Mutations in a nanobody directed at a bacterial phosphomevalonate dehydratase small subunit-like domain-containing protein

The target is the phosphomevalonate dehydratase small subunit-like domain-containing protein from Bacteria, whose sequence here may be one domain of the whole: MERTYHCAKIAKGTAEAEALVSKDAVCFYLVVPETGELIERNHDINGKNVAGKILVMPSGKGSSVVQADGLYKLLMKGKHPAGLIVETADTVLVTAAVAMEIPMVHKVEPEFFSEIKDGDFVHMDATNGVITVKS
The binder is a nanobody of 120 residues, and its starting sequence is: EVQLAESGGGLVEPGGSLRLSCAASGRTFSEFAMGWGRQAPGKQRELVATITRAGVAFYVDSVKGRFTISRDNAKNTVYLQMNSLKPEDTAVYYCNARLSGRTGLGRQSWGQGTQVTVSS

Folding the sequences together gives this model.
């Protein structure tokens, strides 16, 4: 089954990968750069791997240095997400995603968040504001 | 597919400089984020510098301020200017190309490498 959702561009580009869905905001500094594994006690996706995924989350979190530095270290190891889908965008994450050329969107149709599941295959077209989910 | 050919490696004294070049052929160069990695004996290969399609550069802390990555899209070439070289920088240096924003797991290409040796 294939579903399409509209969204708004933050950082242009396309990405397609399996979704990793988090109920909790992600601090990229707590992702291990060598592996892509998030290590944060009591986090919804603790122990899971962000590398190459389309990461669906409420927002980023952490200070400006912590968020940008964390994502940058993942980029340098090739363990960064392929794309970012957020409920709430903050200036730090937006700036980092644009600079690092990681596709990012927000303002997604609400049905997306109620319907998306971990492991669903997602085609994300941030440039044109379209998400396609294959489940 | 992109093919990558590095040049410019060699033997240099501590404090010296080298400029590495990487010529790319095959697919359109402007589609790629480019980078330089290195592998010292007994260690895993690590990226030390990357430059986006738009020309934004990122560095690991150990080379920041000493190394400068740049690209010339008209010549399909990426460069690494290495200044203030230290013995710890001794490694085989590899050119890297990644499809920025592209899906899929780890679509990247590496060159064959060029040796950089820093010793007195």
């Amino acid at each position: 089954m294939e579903r399409t959702y509209h969204c708004a561009k933050i950082a242009k580009g396309t990405a397609e990968a399996e979704a990793l869905v988090s109920k909790d905001a992600v601090c990229f500094y707590l992702v291990v750069p060598e592996t892509g594994e998030l290590i944060e006690r009591n986090h919804d996706i603790n122990g899971k791997n962000v590398a190459g995924k389309i990461l669906v989350m409420p927002s980023g979190k952490g200070s400006s240095v912590v968020q940008a530095d964390g994502l940058y270290k993942l980029l340098m190891k090739g363990k960064h997400p392929a794309g970012l889908i957020v409920e709430t965008a903050d200036t730090v994450l937006v700036t980092a995603a644009v600079a690092m050329e990681i596709p990012m969107v927000h303002k997604v149709e609400p049905e997306f968040f109620s319907e998306i599941k971990d492991g669903d295959f997602v085609h994300m077209d941030a440039t044109n504001g379209v998400i396609t989910v294959k489940s | 597919e992109v093919q990558l050919a590095e040049s410019g490696g060699g033997l240099v004294e501590p404090g010296g400089s080298l400029r590495l070049s990487c010529a790319a052929s095959g697919r359109t160069f402007s589609e790629f984020a480019m980078g330089w990695g290195r592998q010292a004996p007994g260690k895993q290969r690590e990226l030390v510098a990357t430059i986006t399609r738009a020309g934004v550069a990122f560095y690991v802390d150990s080379v920041k301020g000493r190394f400068t990555i740049s690209r010339d899209n008209a010549k399909n070439t990426v460069y690494l200017q290495m200044n203030s070289l230290k013995p710890e920088d001794t490694a085989v240096y590899y050119c890297n190309a990644r499809l920025s924003g592209r899906t899929g797991l780890g679509r990247q290409s590496w060159g064959q490498g060029t040796q950089v040796t820093v010793s007195s």

Residue numbers simply count along each chain as shown. The site on the target combines helix residues Tyr72, Leu75, Met76, Lys77, Ala99 and Met100, strand residues Thr14, Glu16, Ala17 and Phe121, and loop residues Gly52, Gly78, His80, Ala82 and Glu101. It is largely greasy, with acidic side chains at Glu16 and Glu101. The structures and effects described here are computed, not measured; they are likely, but remain unverified. For the starting nanobody, the first baseline, the model finds no dependable placement on the target, so its contacts cannot be stated.

With p.Tyr59Met, the overall complex is predicted to be more loosely bound, and the baseline stays as it was. Position 59 lies at the end of the binder's second loop, CDR2. The mutation replaces an aromatic ring and its hydroxyl with a flexible, greasy chain. Neither version has a dependable placement, so no contact explains the result.

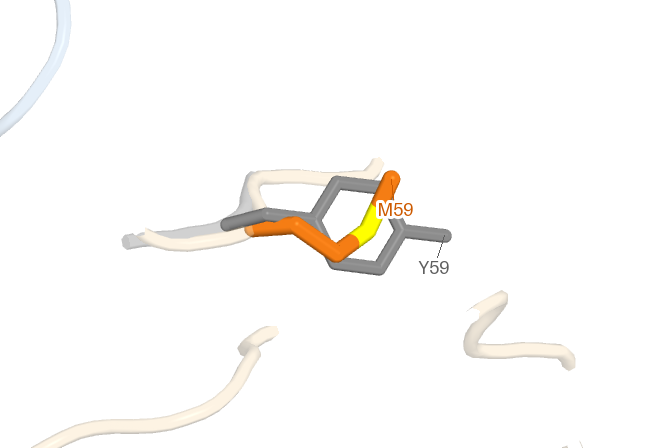
Close-up of p.Tyr59Met, with the old side chain in gray, the new one in orange and the target in blue; the old binder is laid onto the new pose, and no target residue is close enough to be drawn. Dashes in these pictures mark polar contacts in a single prediction; a bond that most other predictions lack is treated as absent in the text.

Affinity of the binder for the target following p.Thr52Asn + p.Arg102Ile + p.Thr103Asp, with the baseline as reference, is predicted to decrease; the mutant is set aside. Residue 52 is in CDR2, while 102 and 103 are in the third loop, CDR3. Together the mutations remove one positive charge and add one negative charge. With no reliable pose before or after, the effect cannot be assigned to any one of them.

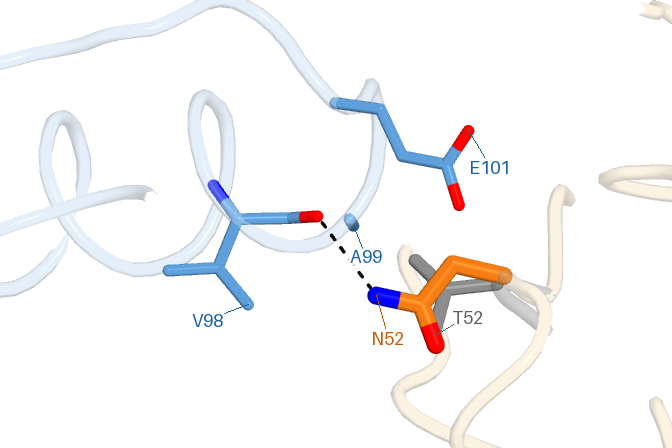
Close-up of p.Thr52Asn, the old binder laid onto the new pose, with target residues Val98, Ala99 and Glu101.

Entry for p.Gly101Lys: relative to the baseline, binding is expected to deteriorate, and the baseline is kept. This CDR3 position exchanges the smallest residue for a long, charged one. Lysine may restrict a loop that glycine leaves flexible, but that is only an inference, since neither version is placed with confidence.

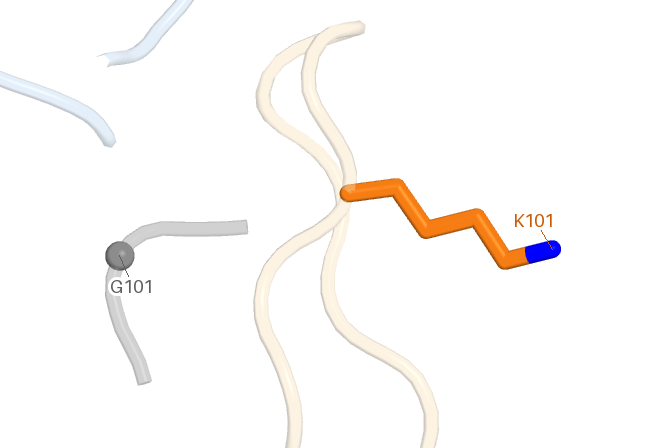
Close-up of p.Gly101Lys, the old binder laid onto the new pose, with no target residue close enough to be drawn.

Annotation for p.Thr52Leu: predicted affinity-reducing, so the baseline is unchanged. In CDR2, leucine adds greasy bulk but gives up the hydroxyl of threonine, and with it the ability of the side chain to hydrogen bond. That loss may matter, though the model offers no trustworthy contacts for either residue.

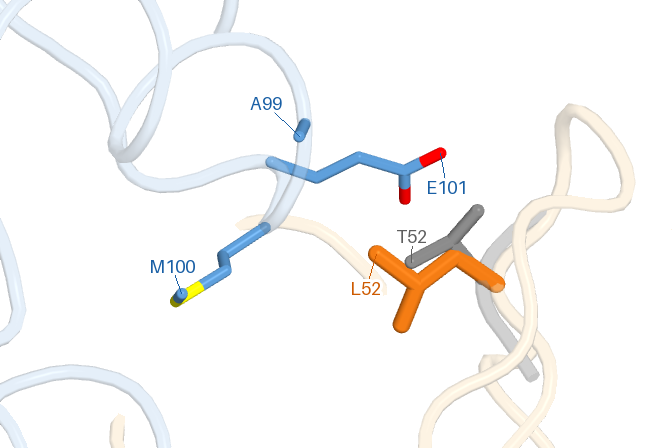
Close-up of p.Thr52Leu with target residues Ala99, Met100 and Glu101.

With p.Glu31Asp, the overall complex is modelled as more loosely bound, and the mutation is not retained. Residue 31 is in the first loop, CDR1. Aspartate keeps the negative charge on a shorter side chain, so reach is the main thing that changes. Without a settled pose, the contacts leave the result unexplained.

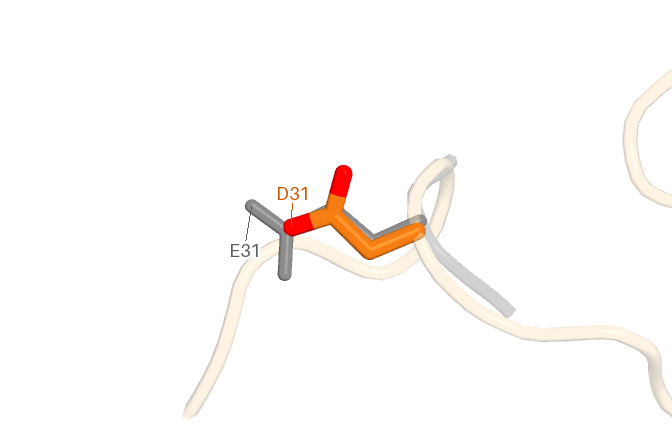
Close-up of p.Glu31Asp, with no target residue close enough to be drawn.

Affinity of the binder for the target following p.Thr50Val + p.Thr52Gln + p.Gly106Trp, with the baseline as reference, is predicted to increase by a large margin, and this mutant becomes the baseline. The first two positions are in CDR2, the third in CDR3. Where no contacts could be assigned before, Val50 now packs against the target's Met76. The Gln52 side chain hydrogen bonds to the backbone of Met100 and lies against Glu101. The Trp106 side chain hydrogen bonds to the backbone of His80 and covers His80, Pro81 and Ala82. Greasy, polar and aromatic contacts thus appear together, and the gain cannot be divided among the three mutations.

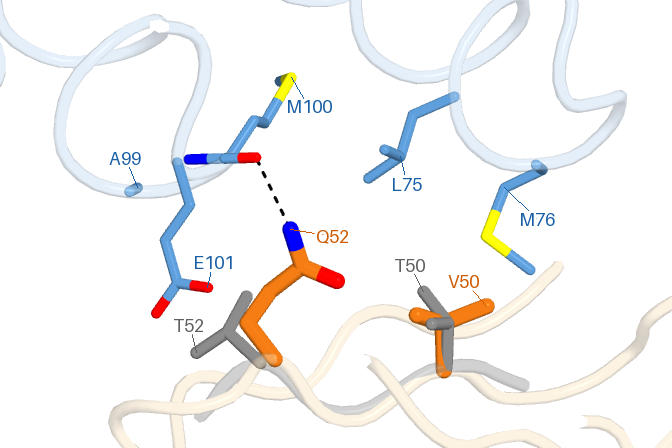
Close-up of p.Thr50Val and p.Thr52Gln with target residues Leu75, Met76, Ala99, Met100 and Glu101.

Entry for p.Val50Leu: relative to the baseline, binding is predicted to improve, and Leu50 is carried forward. Val50 in CDR2 rests on Met76; leucine, one carbon larger, keeps that contact and adds Leu75. The extra greasy surface buried against two greasy target residues probably accounts for the gain.

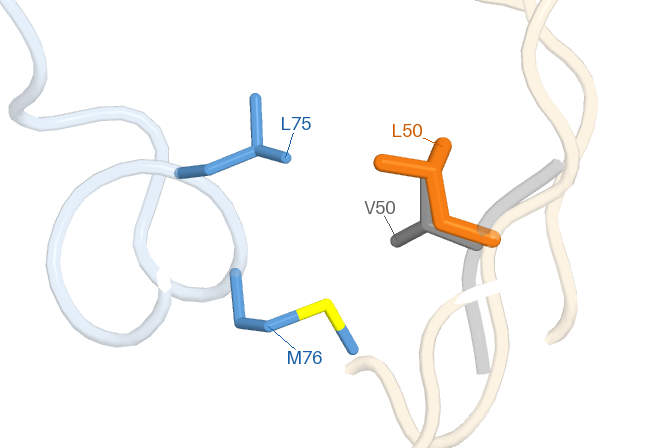
Close-up of p.Val50Leu with target residues Leu75 and Met76.

Annotation for p.Ala33Ile: predicted strongly affinity-reducing, and the baseline stands. Residue 33 is in CDR1 and has no steady contact with the target as either alanine or isoleucine. The interface contacts therefore do not explain the loss; the larger side chain may instead disturb the binder's own packing.

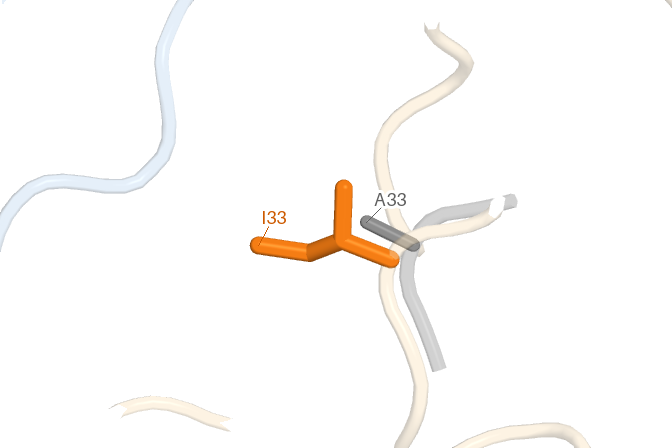
Close-up of p.Ala33Ile, with no target residue close enough to be drawn.

With p.Gln52Lys + p.Arg53Tyr + p.Trp106Ser, the overall complex is predicted to be far more loosely bound, and the baseline is retained. There, the Gln52 side chain hydrogen bonds to the backbone of Met100 and packs on Met100 and Glu101. Its CDR2 neighbour Arg53 forms a salt bridge with Glu101, as well as a hydrogen bond to it through its own backbone. In CDR3, the Trp106 side chain hydrogen bonds to the backbone of Gly78 and packs on Gly78 and His80. The mutant has no dependable pose. Tyrosine cannot replace arginine's charge, nor serine tryptophan's broad ring, but the three losses cannot be weighed separately.

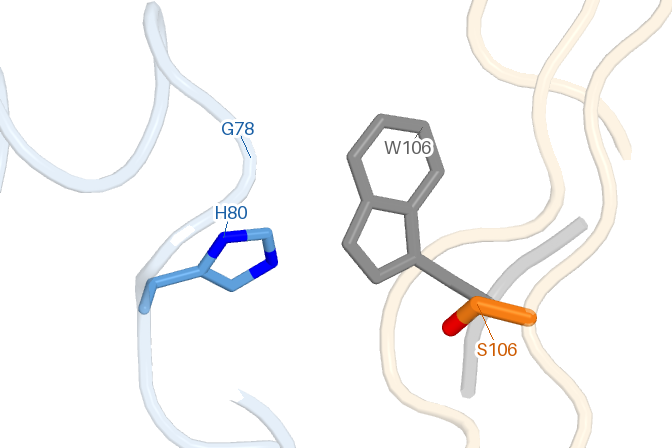
Close-up of p.Trp106Ser, the mutant laid onto the earlier pose, with target residues Gly78 and His80.

Affinity of the binder for the target following p.Ser100Arg, with the baseline as reference, is predicted to be maintained, and the baseline does not change. In CDR3, Ser100 only grazes Glu101, and Arg100 makes no steady contact at all, despite a charge opposite to that of the glutamate. Leu105 meanwhile comes to rest on Gly52. So little contact is at stake that a small effect is unsurprising.

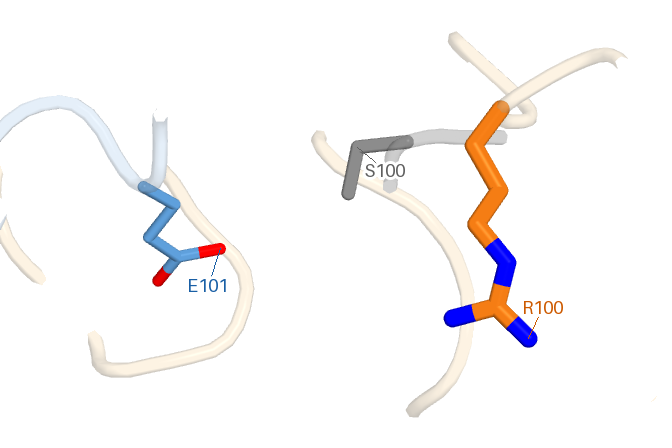
Close-up of p.Ser100Arg with target residue Glu101.

Entry for p.Trp106Phe: relative to the baseline, binding is expected to improve, and Phe106 is carried forward. The Trp106 side chain in CDR3 hydrogen bonds to the backbone of Gly78 and packs on Gly78 and His80. Phenylalanine loses the hydrogen bond but keeps the packing on both residues. The smaller ring may simply fit this spot more comfortably.

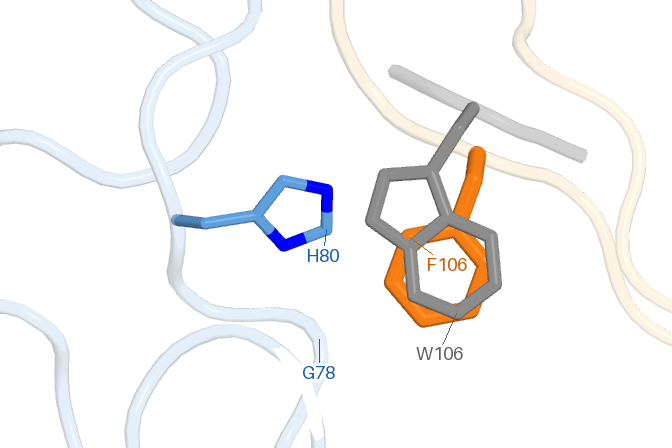
Close-up of p.Trp106Phe with target residues Gly78 and His80.

Annotation for p.Arg102Ile: predicted affinity-reducing, leaving the baseline as it is. Arg102 in CDR3 forms a salt bridge with the target's Glu16, whereas Ile102 has only a glancing contact there. Loss of the positive charge opposite an acid is the likely reason.

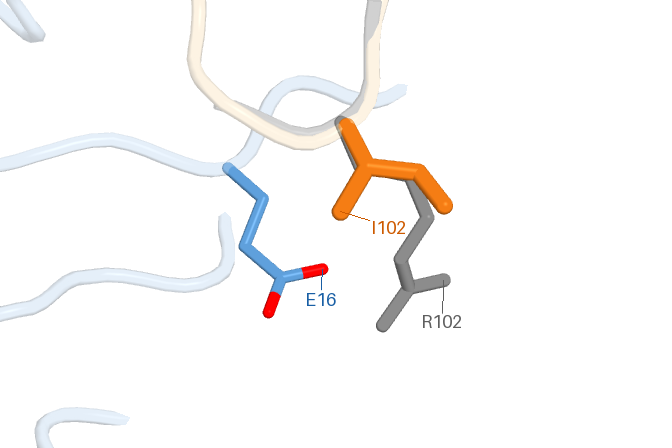
Close-up of p.Arg102Ile with target residue Glu16.

With p.Thr103Arg, the overall complex is predicted to be about as tightly bound as before, and the baseline is kept. Thr103 in CDR3 lightly touches Glu16, Ala17 and Gly52. Arg103 instead shares a backbone-to-backbone hydrogen bond with Glu16 and packs on Phe121. These apparent gains bring no predicted benefit, and the contacts do not show why.

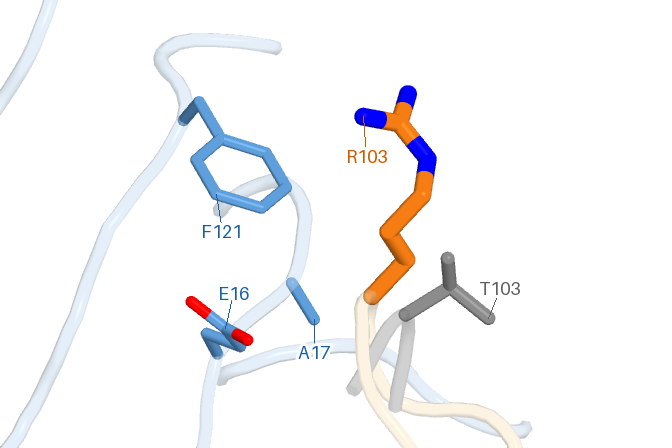
Close-up of p.Thr103Arg with target residues Glu16, Ala17 and Phe121.

Affinity of the binder for the target following p.Leu50Ser + p.Arg98Ile + p.Gly104Ala, with the baseline as reference, is predicted to decrease sharply, and the mutant is dropped. In the baseline, Leu50 of CDR2 packs on Leu75 and Met76. In CDR3, the Arg98 side chain hydrogen bonds to the backbones of those same two residues, and Gly104 pairs with Glu16, backbone to backbone. The mutant has no reliable pose. Serine is too small and polar to replace leucine's greasy contact, and isoleucine cannot hydrogen bond through its side chain, but the share of each mutation remains unknown.

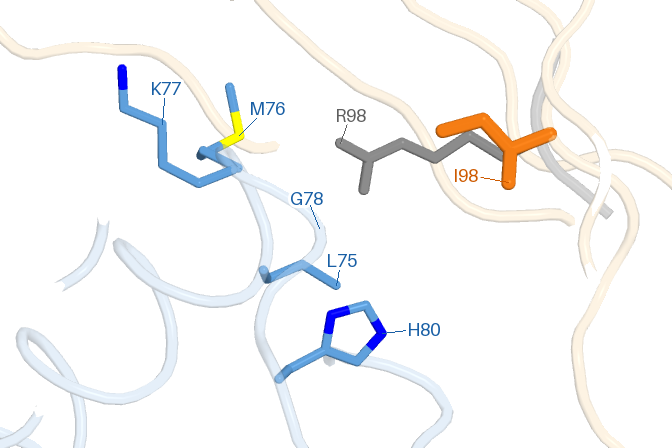
Close-up of p.Arg98Ile, the mutant laid onto the earlier pose, with target residues Leu75, Met76, Lys77, Gly78 and His80.

Entry for p.Leu105His: relative to the baseline, binding is predicted to persist essentially unchanged, and the baseline stays. Leu105 in CDR3 just brushes Gly52, and His105 has no steady contact. A side chain that contributes so little can probably be exchanged at little cost.

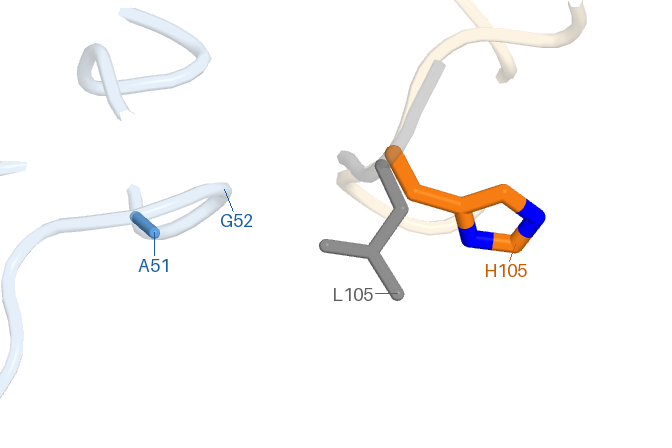
Close-up of p.Leu105His with target residues Ala51 and Gly52.

Annotation for p.Phe58Gln + p.Gly104Lys + p.Phe106Trp: predicted strongly affinity-reducing, and the baseline is retained. Phe58 in CDR2 packs on Tyr72, Leu75, Ala99 and Met100; Gln58 keeps only Tyr72. In CDR3, Lys104 loses the backbone pairing of Gly104 with Glu16, and Trp106 merely grazes Gly78, where Phe106 packs on Gly78 and His80. Polar glutamine suits a greasy pocket poorly, which may contribute, but the three mutations are not separated.

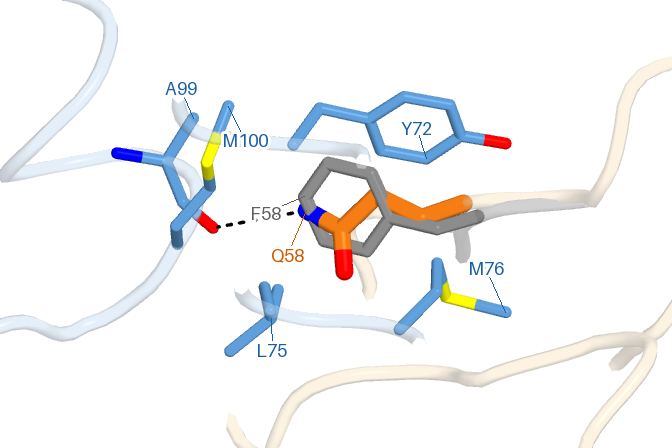
Close-up of p.Phe58Gln with target residues Tyr72, Leu75, Met76, Ala99 and Met100.

With p.Thr103Asn, the overall complex is modelled as about equally tightly bound, so the baseline remains. The light touches of Thr103 on Glu16, Ala17 and Gly52 give way to a backbone-to-backbone hydrogen bond between Asn103 and Glu16. Exchanging one small polar residue for another probably alters little here.

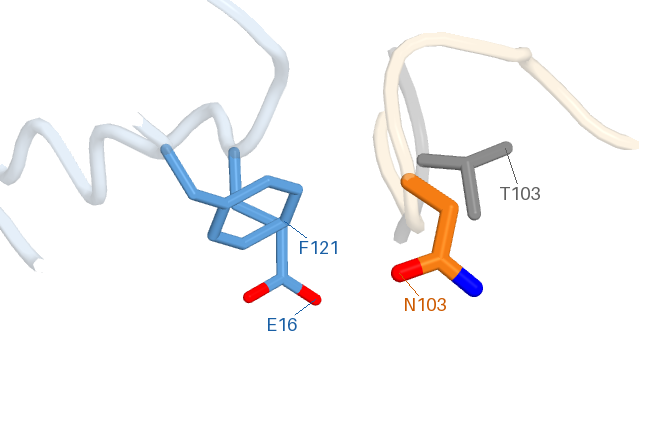
Close-up of p.Thr103Asn with target residues Glu16 and Phe121.

Affinity of the binder for the target following p.Val56Thr + p.Ser100Leu + p.Leu105Gly, with the baseline as reference, is predicted to increase, and all three mutations are carried forward. Their own contacts are slight: residue 56 in CDR2 grazes Ala99 before and after, Leu100 now skims Glu101, and Gly105 touches Ala82 lightly instead of Gly52. Elsewhere in CDR3, the unmutated Thr103 gains a hydrogen bond to Glu16 and packing on Phe121. Against this, Arg98 loses its hydrogen bond to the backbone of Met76, and Arg102 its salt bridge with Glu16. The glycine may let the loop resettle, but the contacts do not settle which mutation helps.

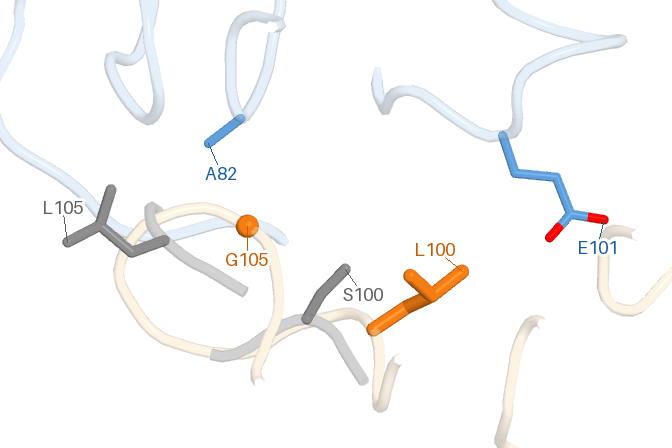
Close-up of p.Leu105Gly and p.Ser100Leu, the old binder laid onto the new pose, with target residues Ala82 and Glu101.

This last mutant is the best of the series, with predicted binding far better than that of the starting nanobody and a confidently modelled interface. Its sequence is: EVQLAESGGGLVEPGGSLRLSCAASGRTFSEFAMGWGRQAPGKQRELVALIQRAGTAFYVDSVKGRFTISRDNAKNTVYLQMNSLKPEDTAVYYCNARLLGRTGGFRQSWGQGTQVTVSS

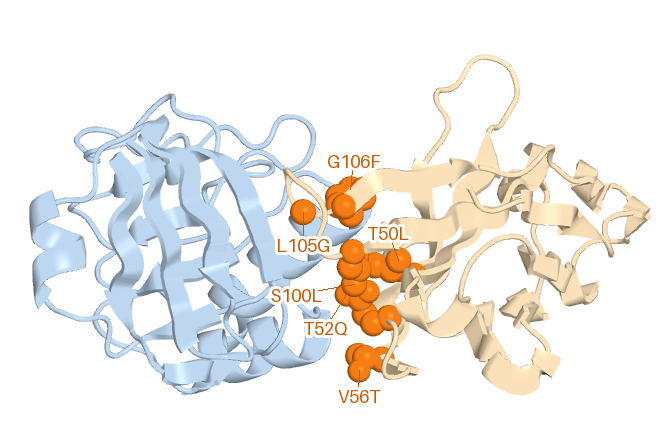
The whole final complex, with the target in pale blue, the binder in pale orange, and the side chains that differ from the starting nanobody as orange spheres.

What this target wants from a binder, as far as the predictions go, is first a greasy CDR2 surface against its helices. Position 50 favors a large aliphatic side chain: leucine is preferred to valine, and serine appears only in a mutant that fares much worse. Phe58 covers Tyr72, Leu75, Ala99 and Met100, and Leu47, never varied, adds contact with Met76. Next to this surface, position 52 seems to suit glutamine, which reaches the backbone of Met100; leucine does worse than threonine in the starting design, while asparagine and lysine appear only in weaker combinations. Arg53 suits the acidic Glu101. The backbones of Ala54 and Tyr59 also hydrogen bond, to Glu101 and Tyr72, and the framework residue Lys64 bonds to Tyr72.

In CDR3, position 106 favors an aromatic ring against Gly78 and His80, with phenylalanine preferred to tryptophan. Arg98 holds the backbone of Leu75, and Gly104 pairs with the backbone of Glu16; both are best kept, though each was changed only alongside other residues. Position 103 tolerates threonine, asparagine or arginine. Arg102 is worth keeping when it faces Glu16, yet the final design does without that salt bridge. Positions 56, 100 and 105 make only light contacts and leave more freedom.

The predictions advise against bulk at position 33, and against losing the greasy side chain at 50 or the ring at 106. They also caution against polar replacement of Phe58 and against side chains added at Gly104, though those last two warnings rest on combined mutations.